Biochemist: The target is the chaperone NapD from Chitinibacteraceae: MNIFSLVIRAVPGQLDTVKAAVAAVPGVEIHVEHEGKLIITVEDVPGVRCTEMLTRIQNIPNVASATLAYEYCDEENAPPKTLKQEQ

The starting nanobody, numbered sequentially along its chain, is: QVQLVESGGALVQPGGSLRLSCAASGFTGFTLYNRWYRQAPGKEREWVAGIRSRSGSTSYEDSVEGRFTISRDDARNTVYLQMNSLKPEDTAVYYCTKLVFYPAIGPIYEYWGQGTQVTVSS

The predicted pose of the binder on its target:
Amino acid sequence: MNIFSLVIRAVPGQLDTVKAAVAAVPGVEIHVEHEGKLIITVEDVPGVRCTEMLTRIQNIPNVASATLAYEYCDEENAPPKTLKQEQ
Amino acid sequence: QVQLVESGGALVQPGGSLRLSCAASGFTGFTLYNRWYRQAPGKEREWVAGIRSRSGSTSYEDSVEGRFTISRDDARNTVYLQMNSLKPEDTAVYYCTKLVFYPAIGPIYEYWGQGTQVTVSS
């Protein structure tokens, strides 16, 4: 499972329109709305990759910017890591 | 500090039931998921069940679907795993996890409890 966090800025006066369009994207959760910004997470859903959803969000009309803040990858089945690393 | 504490692990006969609890404290971010994992001796850790925080949607690994139920009590900050029709193959250390989003700085972290032992044996 992959999850991205994004900071979305709307064109002034268009936040409600952008919010509605962003909320309609599968796998999106809006966590914070503050001063013309939305702070969201985007996760994989059946049939659609989160990278495809990132493209959809970036192309939403009246999105002034969409900035990737973090990428989480679910690695419980990943190959063993070197134990000498951090933690 | 943040803490997840599992409880409810026990020795139980095949066909029996157990309820595991996972109590959370000290978290300030937004919870995205609560999940249960298990690790049997000599095996890799495997995902068992998950519940999405906002929607309450649940999902299960194929071998436990229909027998196990994940649920939560938000007032108690506790997640449960009800395990019915237990089999010897369910013997493992069970871990709860919490996937937390911190919007101010942006990271998403998965936090792990210490585990609780479930043994299914006659």
């Amino acid at each position: 499972m992959n999850i991205f966090s994004l900071v979305i800025r709307a064109v002034p006066g268009q936040l409600d329109t952008v919010k509605a369009a962003v909320a309609a994207v599968p796998g999106v959760e809006i966590h914070v709305e503050h001063e013309g910004k939305l702070i969201i997470t985007v996760e994989d859903v059946p049939g659609v990759r989160c990278t495809e959803m990132l493209t959809r969000i970036q192309n939403i009309p009246n999105v002034a910017s969409a900035t990737l803040a973090y990428e989480y990858c679910d690695e419980e089945n990943a190959p063993p890591k070197t134990l000498k690393q951090e933690q | 500090q943040v803490q997840l504490v599992e409880s409810g692990g026990a020795l139980v006969q095949p066909g029996g039931s157990l309820r595991l609890s996972c109590a959370a404290s000290g978290f300030t971010g937004f919870t995205l998921y609560n999940r249960w994992y298990r690790q049997a001796p000599g095996k890799e850790r495997e995902w068992v069940a998950g519940i999405r925080s906002r929607s309450g949607s649940t999902s299960y690994e194929d071998s436990v679907e229909g027998r196990f139920t994940i649920s939560r009590d938000d007032a108690r900050n506790t997640v449960y795993l009800q395990m019915n029709s237990l089999k010897p193959e369910d013997t493992a250390v069970y871990y709860c996890t919490k996937l937390v989003f911190y919007p101010a700085i942006g990271p998403i972290y998965e936090y792990w409890g210490q585990g609780t032992q479930v043994t299914v044996s006659s």

All structures and binding outcomes here are predictions, with no experiment behind them.

The binder's Pro107, in CDR3, rests against target Tyr70. Would Pro107Arg strengthen the predicted grip?

Structural biologist: Yes, predicted binding strengthens, and this candidate becomes the reference. Arg107 still meets Tyr70, and the binder shifts position. Removing proline's constraint may let the loop settle better.

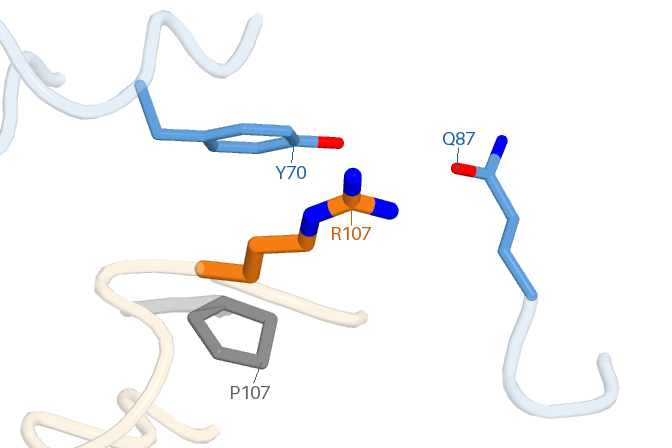
Pro107Arg is shown near target Tyr70 and Gln87, with the old side chain gray, the new one orange and target residues blue. Here and below, any dashes link polar atoms that lie close in one sampled model; the text goes by what most predictions agree on, which may be fewer bonds.

Biochemist: In CDR2, Arg54 touches target Glu29; in CDR3, Phe101 covers target Ser5, His31, Ile39 and Thr41. Do Arg54Gln and Phe101Leu make a weaker predicted binder?

Structural biologist: Yes, far weaker in the prediction, with no reliable placement on NapD. Both side chains shrink, which may cost packing, but their effects can't be separated here.

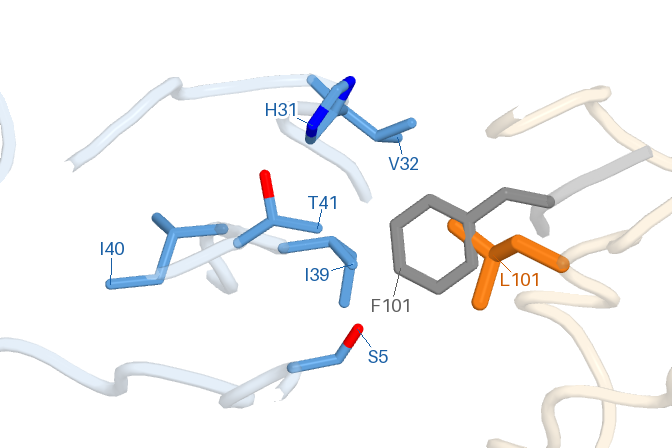
Phe101Leu is shown with target Ser5, His31, Ile39 and Thr41.

Biochemist: The binder's Gly106, in CDR3, makes a backbone hydrogen bond to target Ser5. Might Gly106Pro together with Phe101Leu be expected to bind more poorly?

Structural biologist: No, similar binding is expected, and the reference stays. Leu101 keeps only target His31 and Thr41, while Pro106 retains the hydrogen bond and adds target Val7, Ile39 and Ala69. That hydrophobic gain may offset the loss.

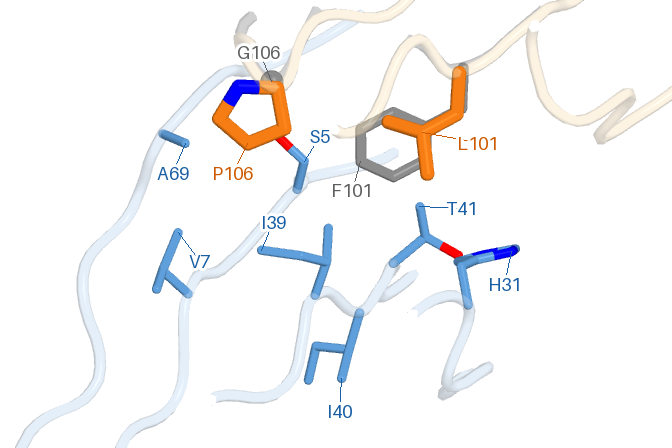
Phe101Leu and Gly106Pro appear among target Ser5, Val7, His31, Ile39, Thr41 and Ala69.

Biochemist: Ile108, in CDR3, nestles against target Ile3, Tyr70 and Tyr72. Would Ile108Phe tighten the modelled grip?

Structural biologist: No, the modelled grip weakens greatly, and the binding position becomes uncertain. A broad, rigid ring probably fits badly where a compact branched chain sits.

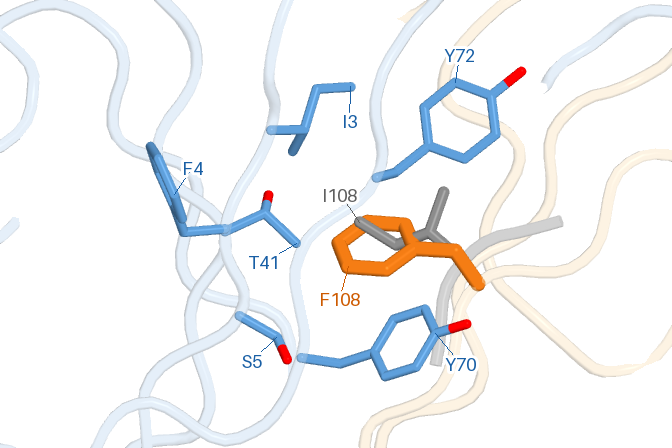
Ile108Phe is shown with target Ile3, Tyr70 and Tyr72.

Biochemist: Phe30, in CDR1, touches target His31, as does the binder's Phe101. Do Phe30His and Phe101Arg weaken predicted binding?

Structural biologist: Yes, severely, and no convincing complex is predicted. Burying arginine's charge near target Ile39 could be costly, though the more polar residue at binder position 30 may contribute.

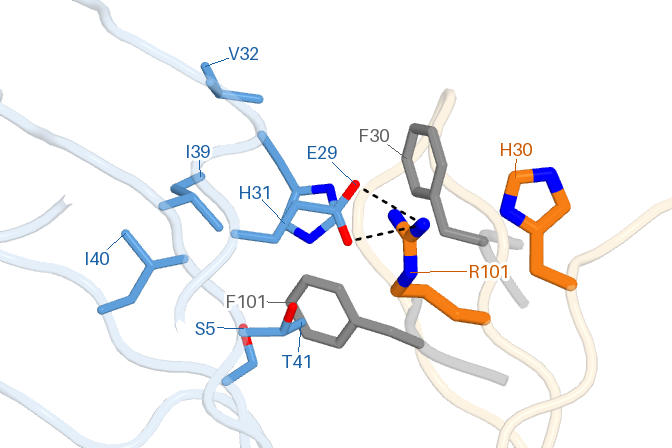
Phe30His and Phe101Arg appear with target Ser5, His31, Val32, Ile39 and Thr41.

Biochemist: In CDR3, Tyr109 has no consistent target contact, while Glu110 leans on and hydrogen-bonds to target Tyr72, near the similarly charged Asp74. Might Tyr109Ser with Glu110Ser be expected to bind more poorly?

Structural biologist: Yes, poorer binding is expected. The binder moves, Ser110 only grazes Tyr72, and Ser109 finds no lasting partner. Losing the hydrogen bond may outweigh any relief from repulsion, and Tyr109 might also support the loop.

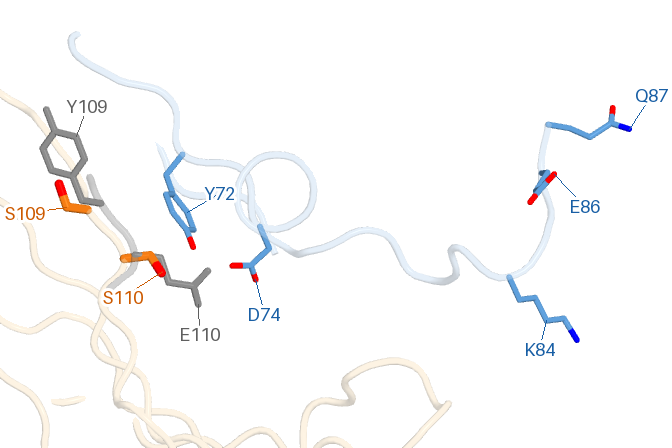
Tyr109Ser and Glu110Ser are shown with target Tyr72 and Asp74.

Biochemist: Phe101Pro replaces the ring lying across target Ser5, His31, Ile39 and Thr41, and Arg107Pro restores proline beside target Tyr70. Would they strengthen predicted binding?

Structural biologist: No, predicted binding falls sharply, with no dependable arrangement. The starting design docks with Pro107, so I suspect the lost ring and constrained backbone at 101, although this pair doesn't isolate that.

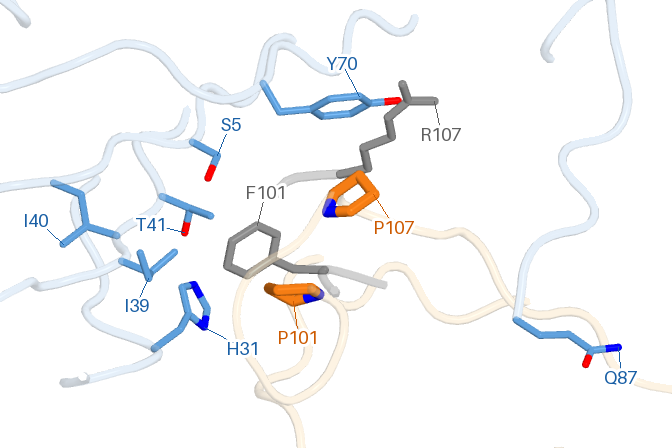
Phe101Pro and Arg107Pro appear with target His31, Ile39, Thr41 and Tyr70.

Biochemist: Leu99, in CDR3, lies against target Tyr72. Does Leu99Asn make a weaker predicted binder?

Structural biologist: Yes, it is predicted to be much weaker and can't be placed with confidence. Asparagine is close in size, but its polar amide is probably a poor substitute for hydrocarbon against that ring.

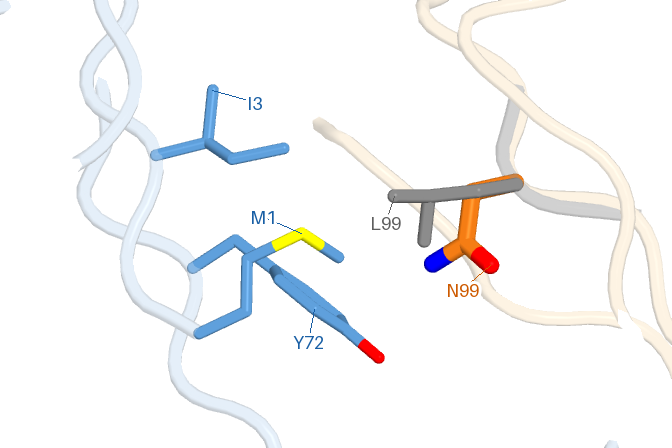
Leu99Asn, overlaid on the reference's pose, is shown with target Met1, Ile3 and Tyr72.

Biochemist: The binder's Arg54 meets target Glu29, and its Ile108 meets target Ile3, Tyr70 and Tyr72. Might Arg54Leu with Ile108Trp be expected to bind more poorly?

Structural biologist: Yes, far poorer binding is expected, with no trustworthy docking. Tryptophan may crowd the site, as phenylalanine seems to, while leucine removes a positive charge beside an acidic residue. Either could matter.

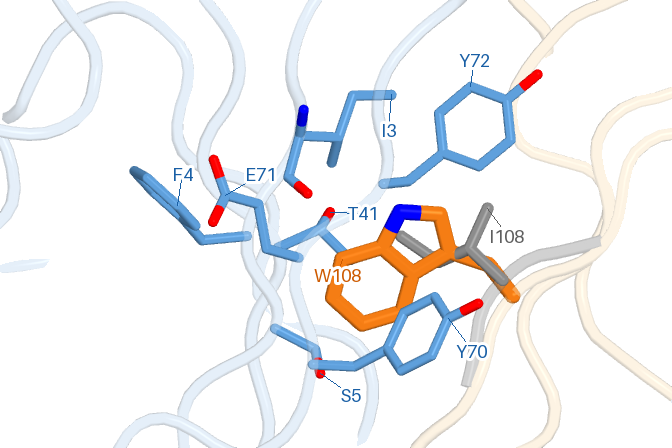
Ile108Trp, overlaid on the reference's pose, appears with target Ile3, Tyr70 and Tyr72.

Biochemist: The binder's Gly106 offers only its backbone hydrogen bond to target Ser5. Would Gly106Leu strengthen the computed grip?

Structural biologist: Yes, computed binding improves, and Leu106 joins Arg107 in the reference. It keeps the hydrogen bond and reaches target Val7, Ile39 and Ala69, probably burying a hydrophobic patch on the strands that glycine leaves uncovered.

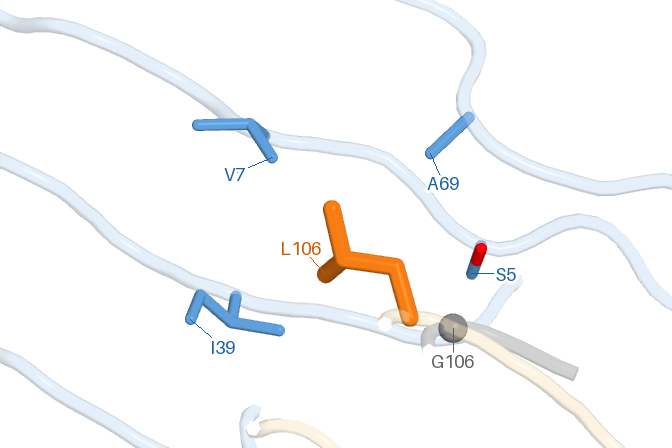
Gly106Leu is shown with target Ser5, Val7, Ile39 and Ala69.

Biochemist: The binder's Leu106 now covers that patch, and its Leu99 touches target Tyr72. Do Leu99Ser and Leu106Ser weaken predicted binding?

Structural biologist: Yes, by a large margin, and the predicted complex is too uncertain to read. Small, polar serines presumably give up hydrophobic packing at both sites, though each one's share is unknown.

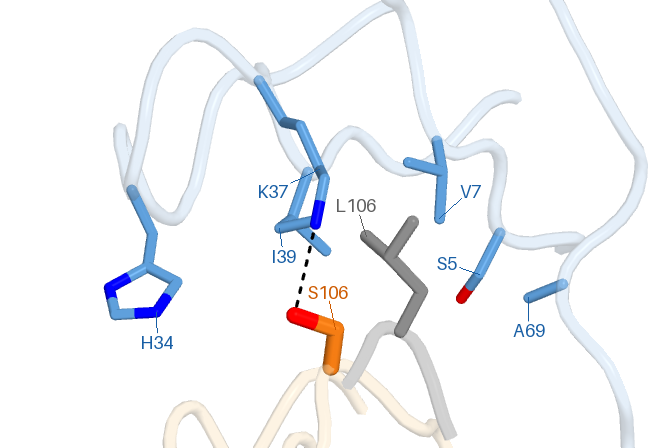
Leu106Ser appears with target Ser5, Val7, Ile39 and Ala69.

Biochemist: The binder's Phe101 still spans target Ser5, His31, Ile39 and Thr41. Might Phe101Leu alone be expected to bind more poorly?

Structural biologist: Yes, much poorer binding is expected. Leu101 loses Ser5 and Ile39, and binder Arg52 loses packing against target Glu43. Binder Phe30 gains target Val32, and Arg54 hydrogen-bonds to target Ile30's backbone, without making up the difference. The ring's breadth seems important, supporting the idea that Gly106Pro compensates in the earlier pair.

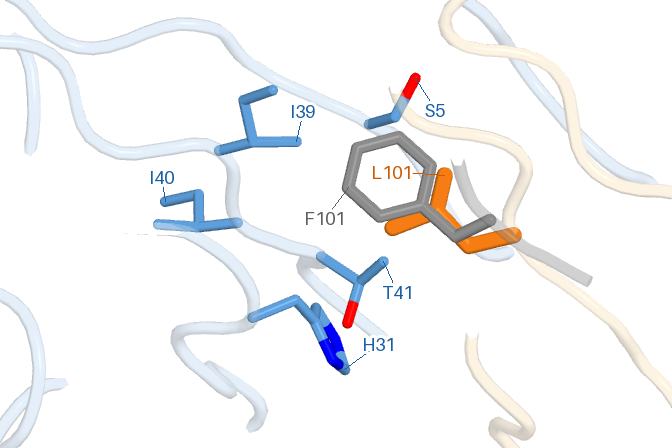
Phe101Leu is drawn beside target Ser5, His31, Ile39 and Thr41.

Biochemist: Would Ile108Pro, at the binder position touching target Ile3, Tyr70 and Tyr72, strengthen the predicted grip?

Structural biologist: No, the predicted grip weakens. Pro108 keeps both tyrosines but misses Ile3, perhaps for lack of reach. The binder repositions, and its Tyr33 loses target Ile3 and Glu43, although its Arg35 gains a hydrogen bond to target Tyr72 and its Arg52 meets target Met1.

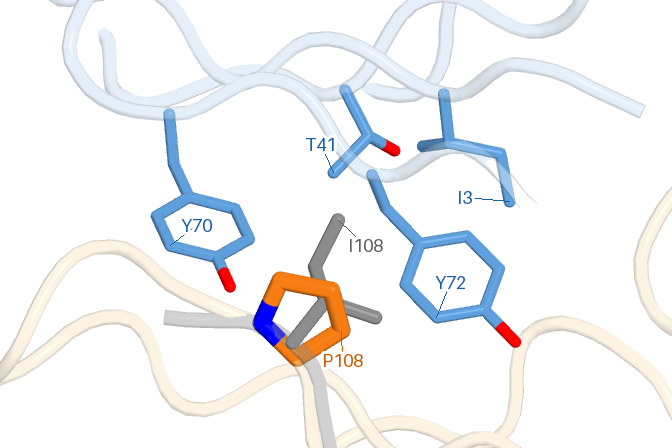
Ile108Pro is shown with target Ile3, Thr41, Tyr70 and Tyr72.

Biochemist: Arg52, in CDR2, forms a salt bridge with target Glu43, while binder Ile108 sits against target Ile3 and the two tyrosines. Do Arg52His and Ile108Trp make a weaker predicted binder?

Structural biologist: Yes, far weaker, with no credible binding mode predicted. Shorter, mostly neutral histidine could forfeit the salt bridge, and tryptophan may again be too bulky; this candidate can't distinguish the two.

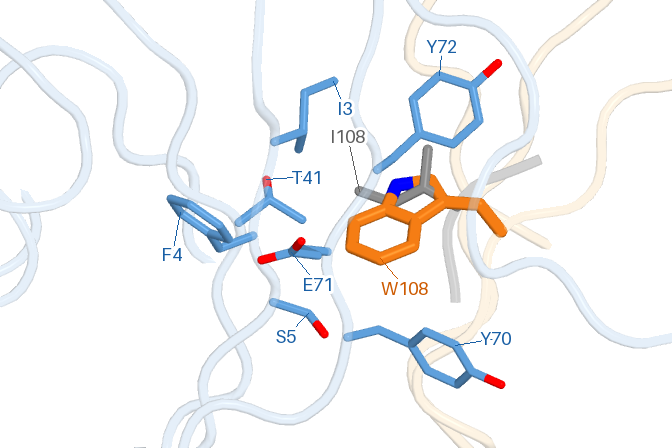
Ile108Trp appears with target Ile3, Tyr70 and Tyr72.

Biochemist: Tyr33, in CDR1, touches target Met1, Ile3 and Glu43, hydrogen-bonding to the glutamate. Ser55, in CDR2, has no persistent target contact. Might Tyr33Ala with Ser55Asp be expected to bind more poorly?

Structural biologist: No, better binding is expected, and both replacements enter the reference. Ala33 keeps only Met1, and Asp55 has no regular partner. However, the binder resettles: its Arg35 and Arg52 reach Met1, and Arg52 gains a salt bridge to target Asp44. Removing the ring may make room for this, but a contribution from Asp55 can't be excluded.

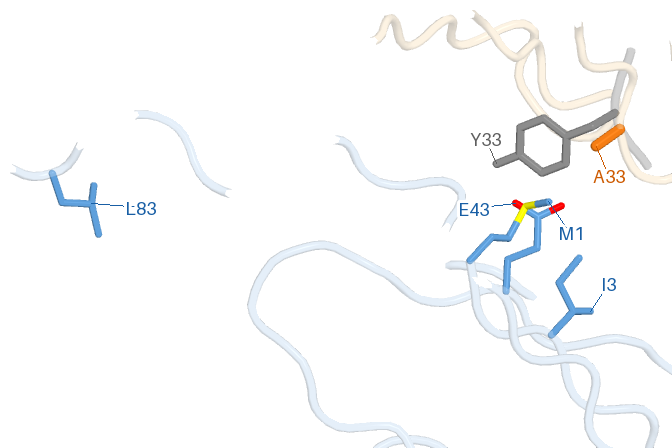
Tyr33Ala is shown with target Met1, Ile3 and Glu43.

Biochemist: The binder's Leu106 covers target Val7, Ile39 and Ala69 and has the backbone hydrogen bond to Ser5. Would Leu106Trp strengthen modelled binding?

Structural biologist: No, modelled binding drops steeply. Trp106 still covers the patch but loses the Ser5 bond. The binder shifts, separating its Arg35 from target Met1 and breaking its Glu110 bond to target Tyr72, while its Arg54 picks up target Val28. The large indole probably pushes the loop out of alignment.

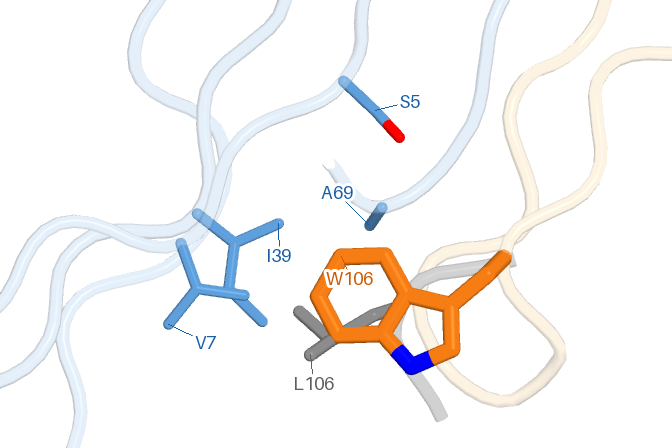
Leu106Trp appears with target Ser5, Val7, Ile39 and Ala69.

Biochemist: The binder's Arg52 now touches target Met1, forms salt bridges with Glu43, Asp44 and Glu76, and hydrogen-bonds to Asp44's backbone. Does Arg52Asn weaken predicted binding?

Structural biologist: Yes, it is predicted to be weaker. Asn52 makes only a hydrogen bond to Glu43, and binder Arg35 and Arg54 lose packing against target Met1 and Glu43, respectively. This acidic cluster probably needs arginine's reach and charge.

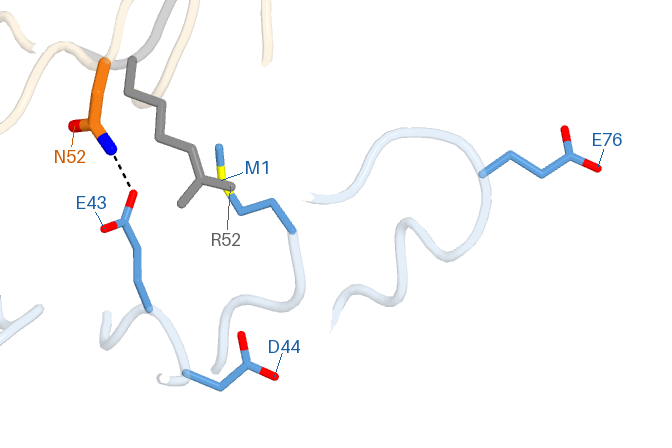
Arg52Asn is shown with target Met1, Glu43, Asp44 and Glu76.

Biochemist: Which candidate comes out best overall?

Structural biologist: The one carrying Tyr33Ala, Ser55Asp, Gly106Leu and Pro107Arg. It is predicted to bind far better than the start, with a confidently modelled interface: QVQLVESGGALVQPGGSLRLSCAASGFTGFTLANRWYRQAPGKEREWVAGIRSRDGSTSYEDSVEGRFTISRDDARNTVYLQMNSLKPEDTAVYYCTKLVFYPAILRIYEYWGQGTQVTVSS

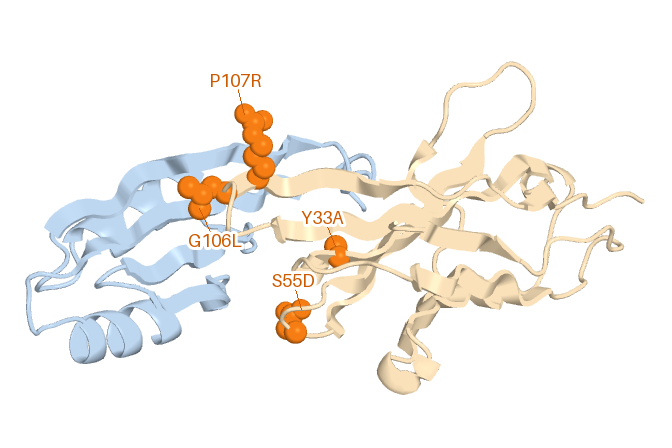
The whole final complex shows the target in pale blue and the binder in pale orange, with side chains that differ from the start as orange spheres.

Biochemist: What does this target want from a binder?

Structural biologist: The predictions favor a CDR3 that lays well-sized hydrophobic side chains across NapD's strands. That means leucine at 99 against target Tyr72, phenylalanine at 101 over target Ser5, His31, Ile39 and Thr41, and isoleucine at 108 against target Ile3, Tyr70 and Tyr72. At 106, a medium aliphatic chain covers target Val7, Ile39 and Ala69 while preserving the backbone bond to Ser5.

Around that core, the preferred model meets acidic residues with positive charge: binder Arg52 faces target Glu43, Asp44 and Glu76, binder Arg54 also pairs with Glu43, and binder Arg35 with target Asp74. Arginine is favored over proline at 107. The binder's Ala33 with Asp55, and Tyr109 with Glu110, are supported only as pairs.

The predictions argue against making the core polar, shrinking the side chains at 52, 101 or 108, or putting bulky aromatic rings at 106 or 108.